# Tuning a minibinder against a phage tail assembly protein

The starting design is an 80-residue helical minibinder that rests mainly its fourth helix against a phage tail assembly protein from Pasteurellaceae.

Target, possibly one domain of the protein: MSNQAVETLKNLRVYTTYQLKHPVDLADGTRLTEINLRRLKGKDLGDFEEKRLDSKHEYQMVKFFVNRLSNLTFEDIDELDGIDINGLTVLIVDLLLEGKPKASES

Starting binder: SLFEGFDGMNFDQKEAAFKRVIRSDLDEIEDQREVARNIAELQEENPGRKEEIKELLEQLAPKVPGVYKWVTRYLLKRLN

A model of the two together, with the target as the first chain:
Amino acid sequence: MSNQAVETLKNLRVYTTYQLKHPVDLADGTRLTEINLRRLKGKDLGDFEEKRLDSKHEYQMVKFFVNRLSNLTFEDIDELDGIDINGLTVLIVDLLLEGKPKASES
Amino acid sequence: SLFEGFDGMNFDQKEAAFKRVIRSDLDEIEDQREVARNIAELQEENPGRKEEIKELLEQLAPKVPGVYKWVTRYLLKRLN
């Protein structure tokens, strides 16, 4: 029971889902149509800082977080259409900012 | 907080707040996040002031460390 409950909770850890505009046929013969991302944790931010990536290399930063938060390999991410990389960039930025700006109701 | 009362400020007051932040150390990740979040909101609330916000971001981006330096540079790029 508790091991099955832990497995079920792991499967429910999807926080958000990005729908691909251009699905990809993976090397194993499956077709990727969506990417499931878990919530960011403090460890993810700490691990990113330890990489000391140059902030001018936007794709490398997007690839780090997509790889960290999803089940995709770096090779899988390299196969994605540029439009979907742009969409994932927006999503990653939203996650880093905790989602949404406040309305202009000061 | 570096941004106390920020939501109630007009654009000139918000710009002055960011100029104070440019002169301070951003050592804590929560302050870095707050900088990036407030920039994103400033852009969305002031679409007619892109050039002024761009000049502010060009001064601020070098000061922001870590992952939020990347976010700040992204926010600068989307103004173009």
């Amino acid at each position: 029971m508790s091991n099955q409950a832990v497995e079920t909770l792991k499967n429910l850890r999807v926080y958000t889902t990005y729908q691909l505009k251009h699905p990809v046929d993976l090397a194993d013969g499956t077709r990727l149509t969506e990417i499931n991302l878990r919530r960011l944790k403090g460890k993810d931010l700490g691990d990113f800082e330890e990489k000391r990536l140059d902030s001018k290399h936007e794709y490398q930063m997007v690839k780090f977080f997509v790889n960290r938060l999803s089940n995709l390999t770096f090779e899988d991410i390299d196969e994605l259409d540029g439009i979907d990389i742009n969409g994932l960039t927006v999503l990653i930025v939203d996650l880093l900012l905790e989602g949404k700006p406040k309305a202009s109701e000061s | 907080s570096l941004f106390e009362g920020f939501d109630g400020m007009n654009f000139d007051q918000k710009e002055a707040a960011f100029k104070r932040v440019i002169r301070s150390d951003l050592d804590e990740i929560e302050d870095q996040r707050e900088v990036a979040r407030n920039i994103a909101e400033l852009q969305e609330e002031n679409p007619g002031r892109k050039e002024e916000i761009k000049e502010l971001l060009e001064q601020l981006a070098p000061k922001v460390p870590g992952v939020y330096k990347w976010v700040t540079r992204y926010l600068l790029k989307r103004l173009n």

Along helix 4, the binder's V67, Y68, V71 and Y74 cover a largely hydrophobic surface formed by target F48, F65, T89, V93, L96 and L97. Binder W70 reaches target M61 and nearby residues, K69 and R73 meet the target loop at S55, and K77 forms a salt bridge with target E58. Helix 2 adds contacts through I29 and R33.

All structures and outcomes here are computed, not measured. Each variant is compared with the incumbent, the best design so far. Residues belong to the binder unless marked as the target's.

## 1. D7A/Y68R

Does D7A/Y68R strengthen predicted binding?

Result: No, predicted binding gets far weaker.

Y68 lies against target L96 and hydrogen-bonds to its backbone, while loop residue D7 has no lasting contact. The variant cannot be placed reliably, plausibly because arginine puts a charge where a ring covered hydrophobic surface, though the mutations are not separated.

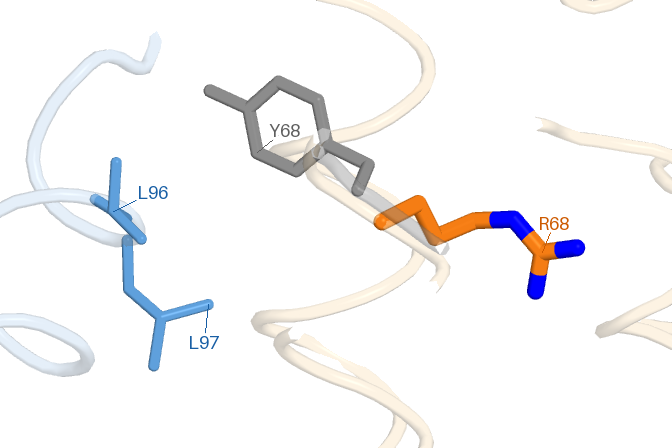
Y68R beside target L96 and L97, with the old side chain gray, the new one orange and target residues blue. Here and below, any dashes link polar atoms that lie close in one sampled model; the text goes by what most predictions agree on, which may be fewer bonds.

## 2. D7L/R73E

Should D7L/R73E go into affinity maturation?

Result: Optional; modelled binding seems unaffected, and the incumbent stays.

Position 7 remains off the interface. Glutamate at 73 loses arginine's packing against target S55 but still hydrogen-bonds to it, suggesting that a positive charge is dispensable here.

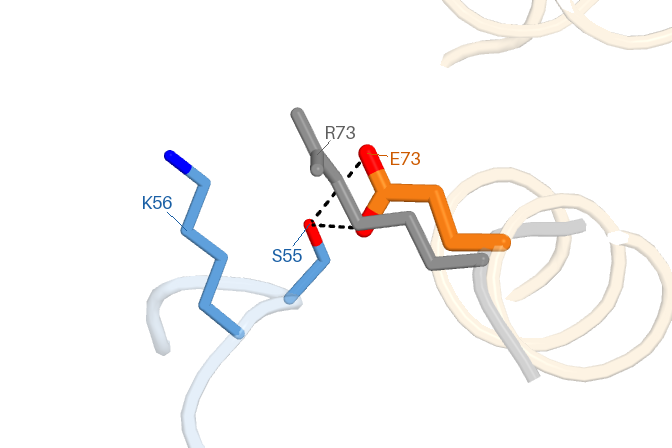
R73E with target S55 and K56.

## 3. E44K/R73K

What would you expect E44K/R73K to do to binding strength?

Result: Probably nothing, by the prediction.

Lysine preserves arginine's charge, along with its hydrogen bond and packing at target S55. Position 44, on helix 2, has no steady target partner with either charge.

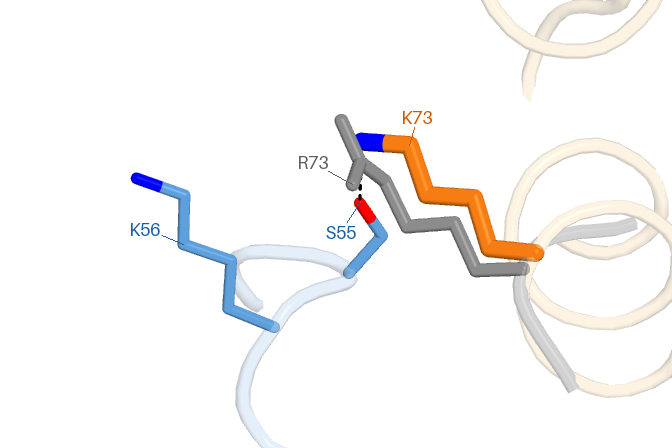
R73K with target S55 and K56.

## 4. Y74Q

How does Y74Q affect the bound state?

Result: Its computed stability is essentially unaltered.

Tyrosine covers target T89 and V93. Glutamine keeps the V93 contact and hydrogen-bonds to target E58, while R37 engages target L97 and R78 forms a salt bridge with target D94. These gains may offset the lost ring.

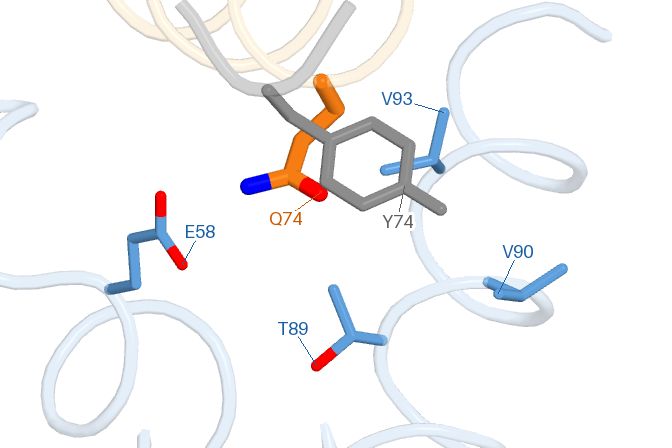
Y74Q among target E58, T89, V90 and V93.

## 5. F18I/W70P

Does F18I/W70P hold the target more firmly in the model?

Result: No, about as firmly.

Position 18, on helix 1, stays off the interface. W70 touches target S55, E58, M61, T89 and V93, whereas proline retains only M61. Proline also tends to disrupt helices, so the contacts do not explain this tolerance.

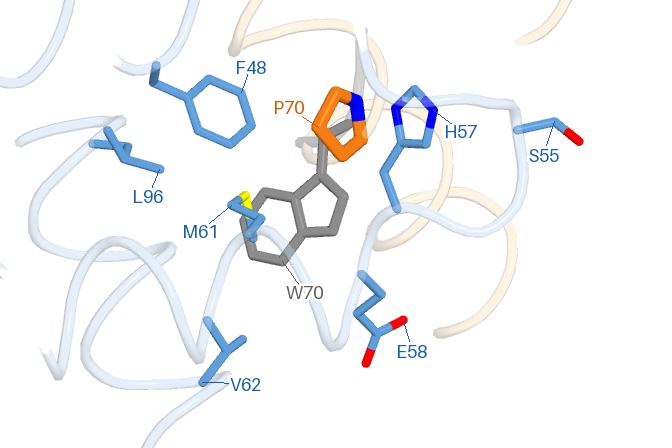
W70P with nearby target residues including S55, E58 and M61.

## 6. E41N

Does the E41N variant show enhanced predicted affinity over the incumbent?

Result: No, it is comparable.

Neither glutamate nor asparagine makes a lasting target contact from this helix 2 position, which probably explains why removing the charge matters little.

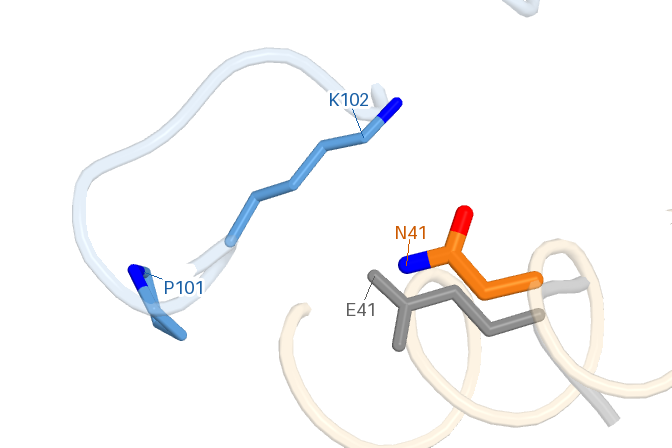
E41N with target P101 and K102.

## 7. E44L

Does E44L strengthen binding in the model?

Result: No, predicted binding stays about the same.

Leucine, like glutamate, finds no steady partner on the target. Elsewhere, R73 picks up a contact with target K56, without evident benefit.

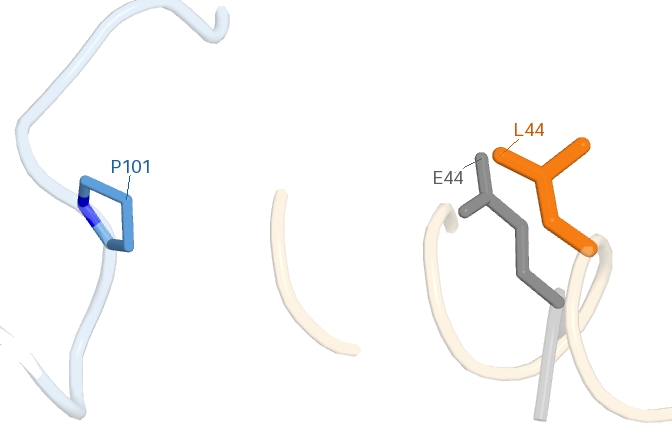
E44L with target P101.

## 8. A40S/W70F

Does A40S/W70F belong in affinity maturation?

Result: Yes; it is predicted to boost binding and becomes the incumbent.

Position 40, on helix 2, only grazes target L97 before and after. At 70, phenylalanine keeps target S55 and M61 but trades target E58, T89 and V93 for F48, L53, D54 and H57. The smaller nonpolar ring may fit better against this target loop, although neither mutation is tested alone.

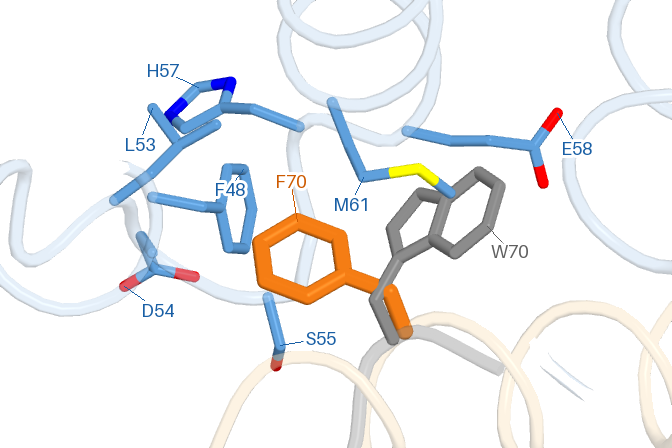
W70F among target F48, M61 and loop residues including L53 and H57.

## 9. A36V

What should we expect A36V to do to binding?

Result: Probably strengthen it, according to the model. A36V joins A40S/W70F in the incumbent.

Alanine on helix 2 scarcely reaches target L97. Valine's extra methyl groups rest against it, and Y68 now contacts it too, so the gain likely comes from burying that leucine more fully.

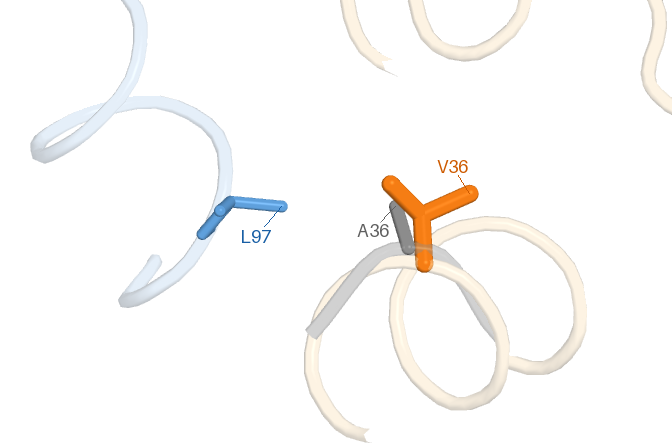
A36V beside target L97.

## 10. R33M/G66K

What is the impact of R33M/G66K on the bound state?

Result: The modelled complex is greatly destabilised.

In the incumbent, R33 leans on target L97, and G66, in the loop before helix 4, brushes target E49. The variant has no trustworthy bound arrangement, so contacts cannot show which mutation is responsible.

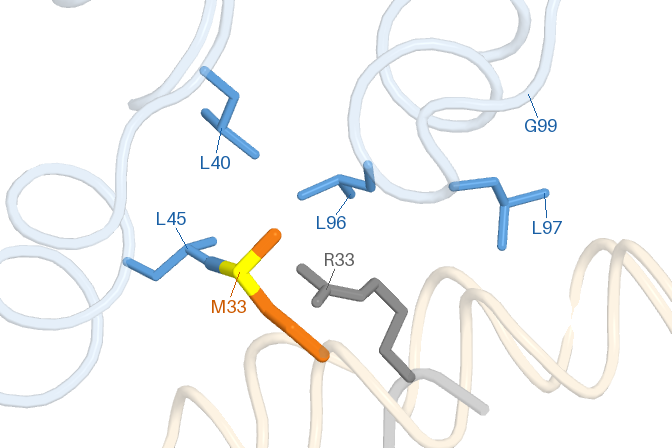
R33M with target residues including L45, L96 and L97.

## 11. G66E

Does G66E leave the target more firmly bound in the prediction?

Result: No, less firmly.

Glutamate hydrogen-bonds to target S55 but brings its negative charge close to target D54. V67 loses its backbone hydrogen bond to target E49, K69 leaves target S55, and F70 shifts off target F48. Repulsion and displacement may outweigh the new bonds.

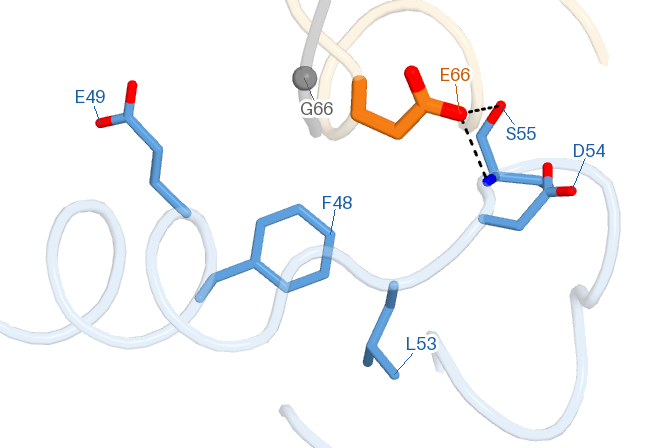
G66E with target F48, E49, L53, D54 and S55.

## 12. I29K/Q59R

Is computed affinity enhanced in the I29K/Q59R variant?

Result: No, it is comparable.

I29 only skims target L45, while lysine forms a salt bridge with target E49. Position 59, on helix 3, stays uninvolved. Salt bridges must compete with water, which may be why this one brings no clear gain.

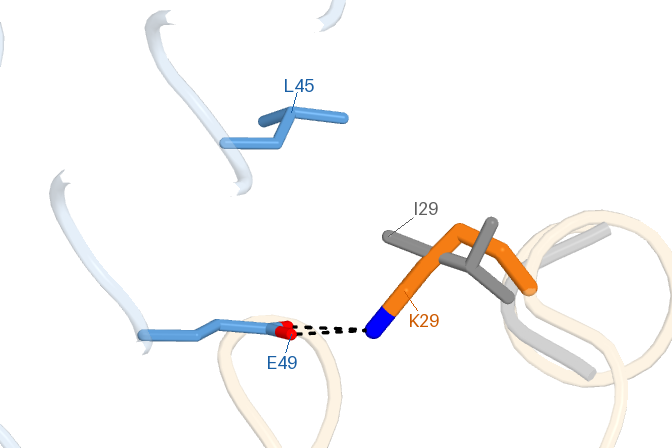
I29K with target L45 and E49.

## 13. Y74V

Does Y74V strengthen modelled binding?

Result: No, it gets weaker.

Valine still touches target T89 and V93 and adds target E58, so the contacts offer no obvious cause. Glutamine is tolerated here in the starting design, suggesting that valine's short reach or poorer fit to a helix matters more than losing the ring.

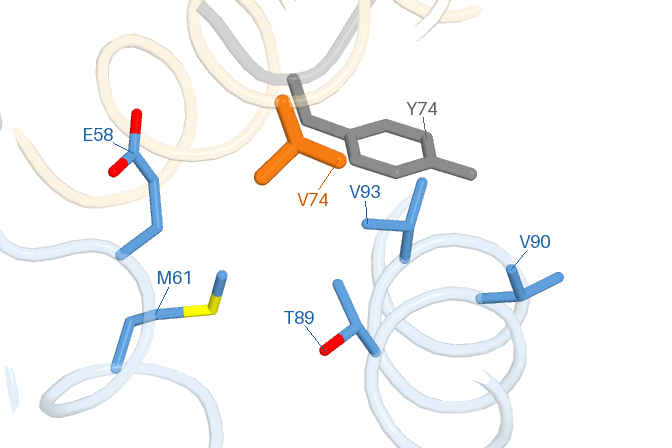
Y74V with target residues including E58, T89 and V93.

## 14. Y74V/K77R

Should Y74V/K77R enter affinity maturation?

Result: No; it seems to undermine predicted binding.

Valine makes the same contacts as it does alone, and arginine preserves lysine's salt bridge to target E58. The loss probably comes from Y74V, with no evident rescue by K77R.

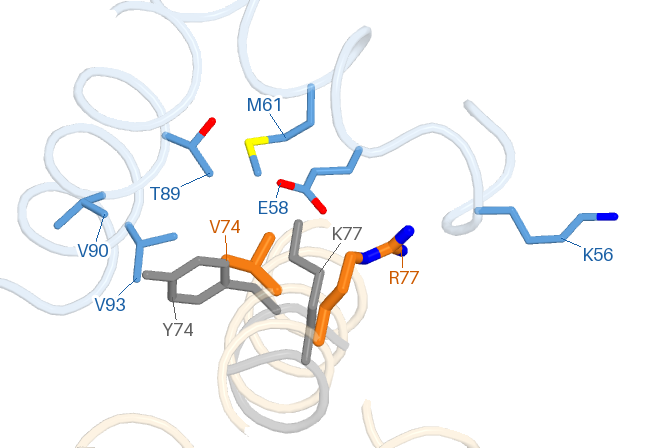
Y74V/K77R with target residues including K56, E58, T89 and V93.

## 15. G66H

What might G66H do to binding strength, if anything?

Result: It is expected to weaken it greatly.

Where glycine hardly meets target E49, histidine presses against target F48, E49, R52 and L53 and makes hydrogen bonds. Added contacts do not explain the loss; perhaps the binder's loop needs glycine's small size or backbone flexibility.

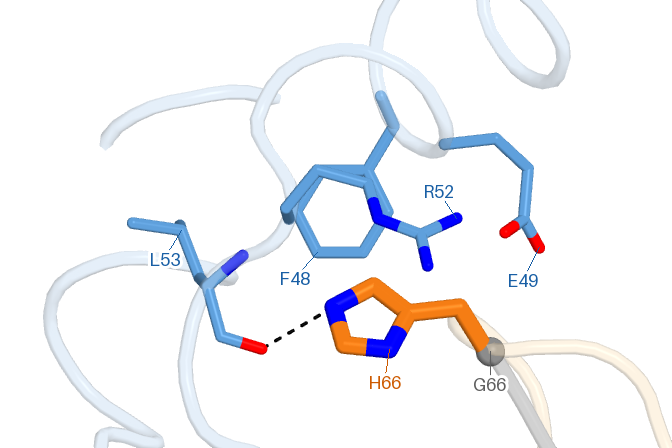
G66H among target F48, E49, R52 and L53.

## 16. Y68V/K77N

How does Y68V/K77N change the bound state?

Result: It is strongly destabilised in the model.

Valine gives up tyrosine's packing on target L96 and L97 and its hydrogen bond to the L96 backbone. Asparagine loses the salt bridge to target E58. Either loss could matter, and a new bond from R33 to the target L96 backbone does not compensate.

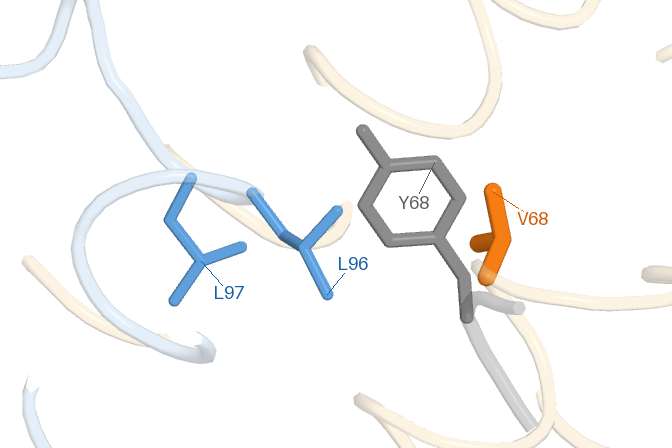
Y68V beside target L96 and L97.

## 17. I29G/G66N

Is I29G/G66N predicted to grip the target more firmly than the incumbent?

Result: No, far less firmly.

Asparagine hydrogen-bonds to the target L53 backbone, but position 29 loses its faint contact with target L45, and R33 leaves target L97. Adding glycine may loosen helix 2, while removing it at 66 may strain the loop.

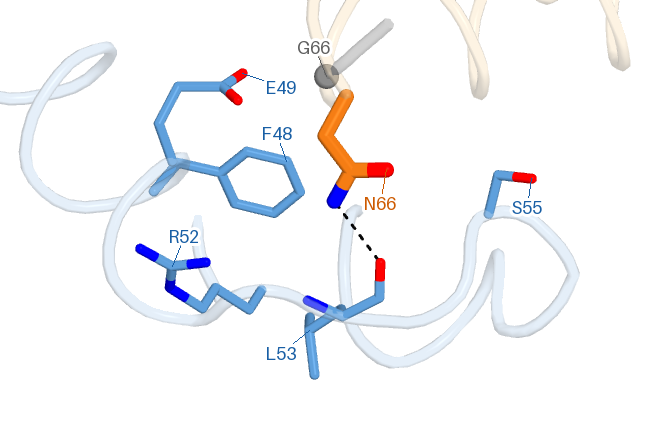
G66N with target F48, E49, R52, L53 and S55.

## 18. S40M/F70Y

Does the S40M/F70Y variant show enhanced predicted affinity?

Result: No, it is sharply diminished.

Methionine settles against target L97, which serine only grazes. Tyrosine keeps most of phenylalanine's contacts, swaps target H57 for E58 and hydrogen-bonds to the target L53 backbone. V71 moves from target L96 to V93, suggesting that extra bulk at either site shifts helix 4.

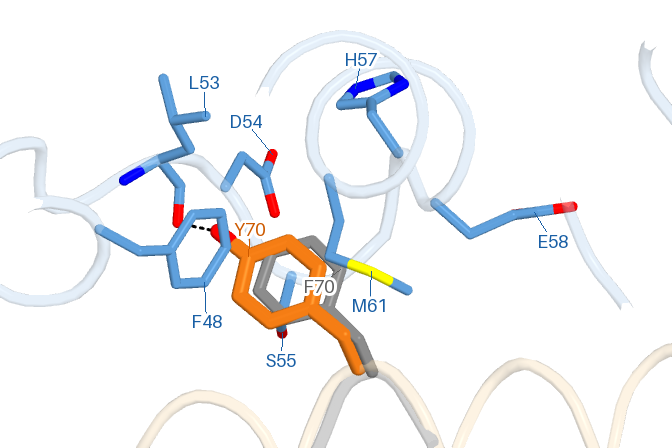
F70Y among target residues including F48, L53, H57 and E58.

## What this target wants

The best design carries A36V/A40S/W70F and is predicted to bind far better than the start.

Final binder: SLFEGFDGMNFDQKEAAFKRVIRSDLDEIEDQREVVRNISELQEENPGRKEEIKELLEQLAPKVPGVYKFVTRYLLKRLN

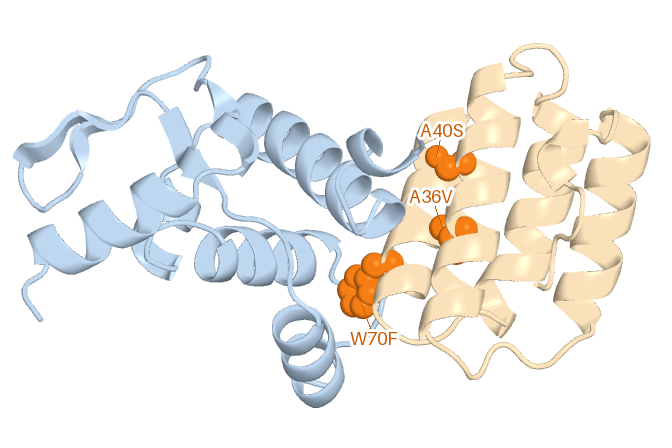
The final complex, with the target pale blue, the binder pale orange and the A36V/A40S/W70F side chains as orange spheres.

The predictions favor hydrophobic cover for target L96 and L97, supplied by V36, V67, Y68 and V71, with Y68 and R37 bonding to the backbone there. Valine at 36 is the only gain isolated by a single mutation. At 70 they favor phenylalanine, alongside S40, with the ring against target F48, M61 and the intervening loop.

The polar edge looks more forgiving. Position 73 reaches target S55 with either charge, and lysine or arginine at 77 pairs with target E58. Position 74 accepts tyrosine or, in the starting design, glutamine, but fares worse with valine.

Above all, the predictions favor keeping G66 and Y68. Every variant replacing either fares worse, although Y68 is never changed alone. Avoid trading that loop glycine for a larger side chain, even one that offers extra contacts.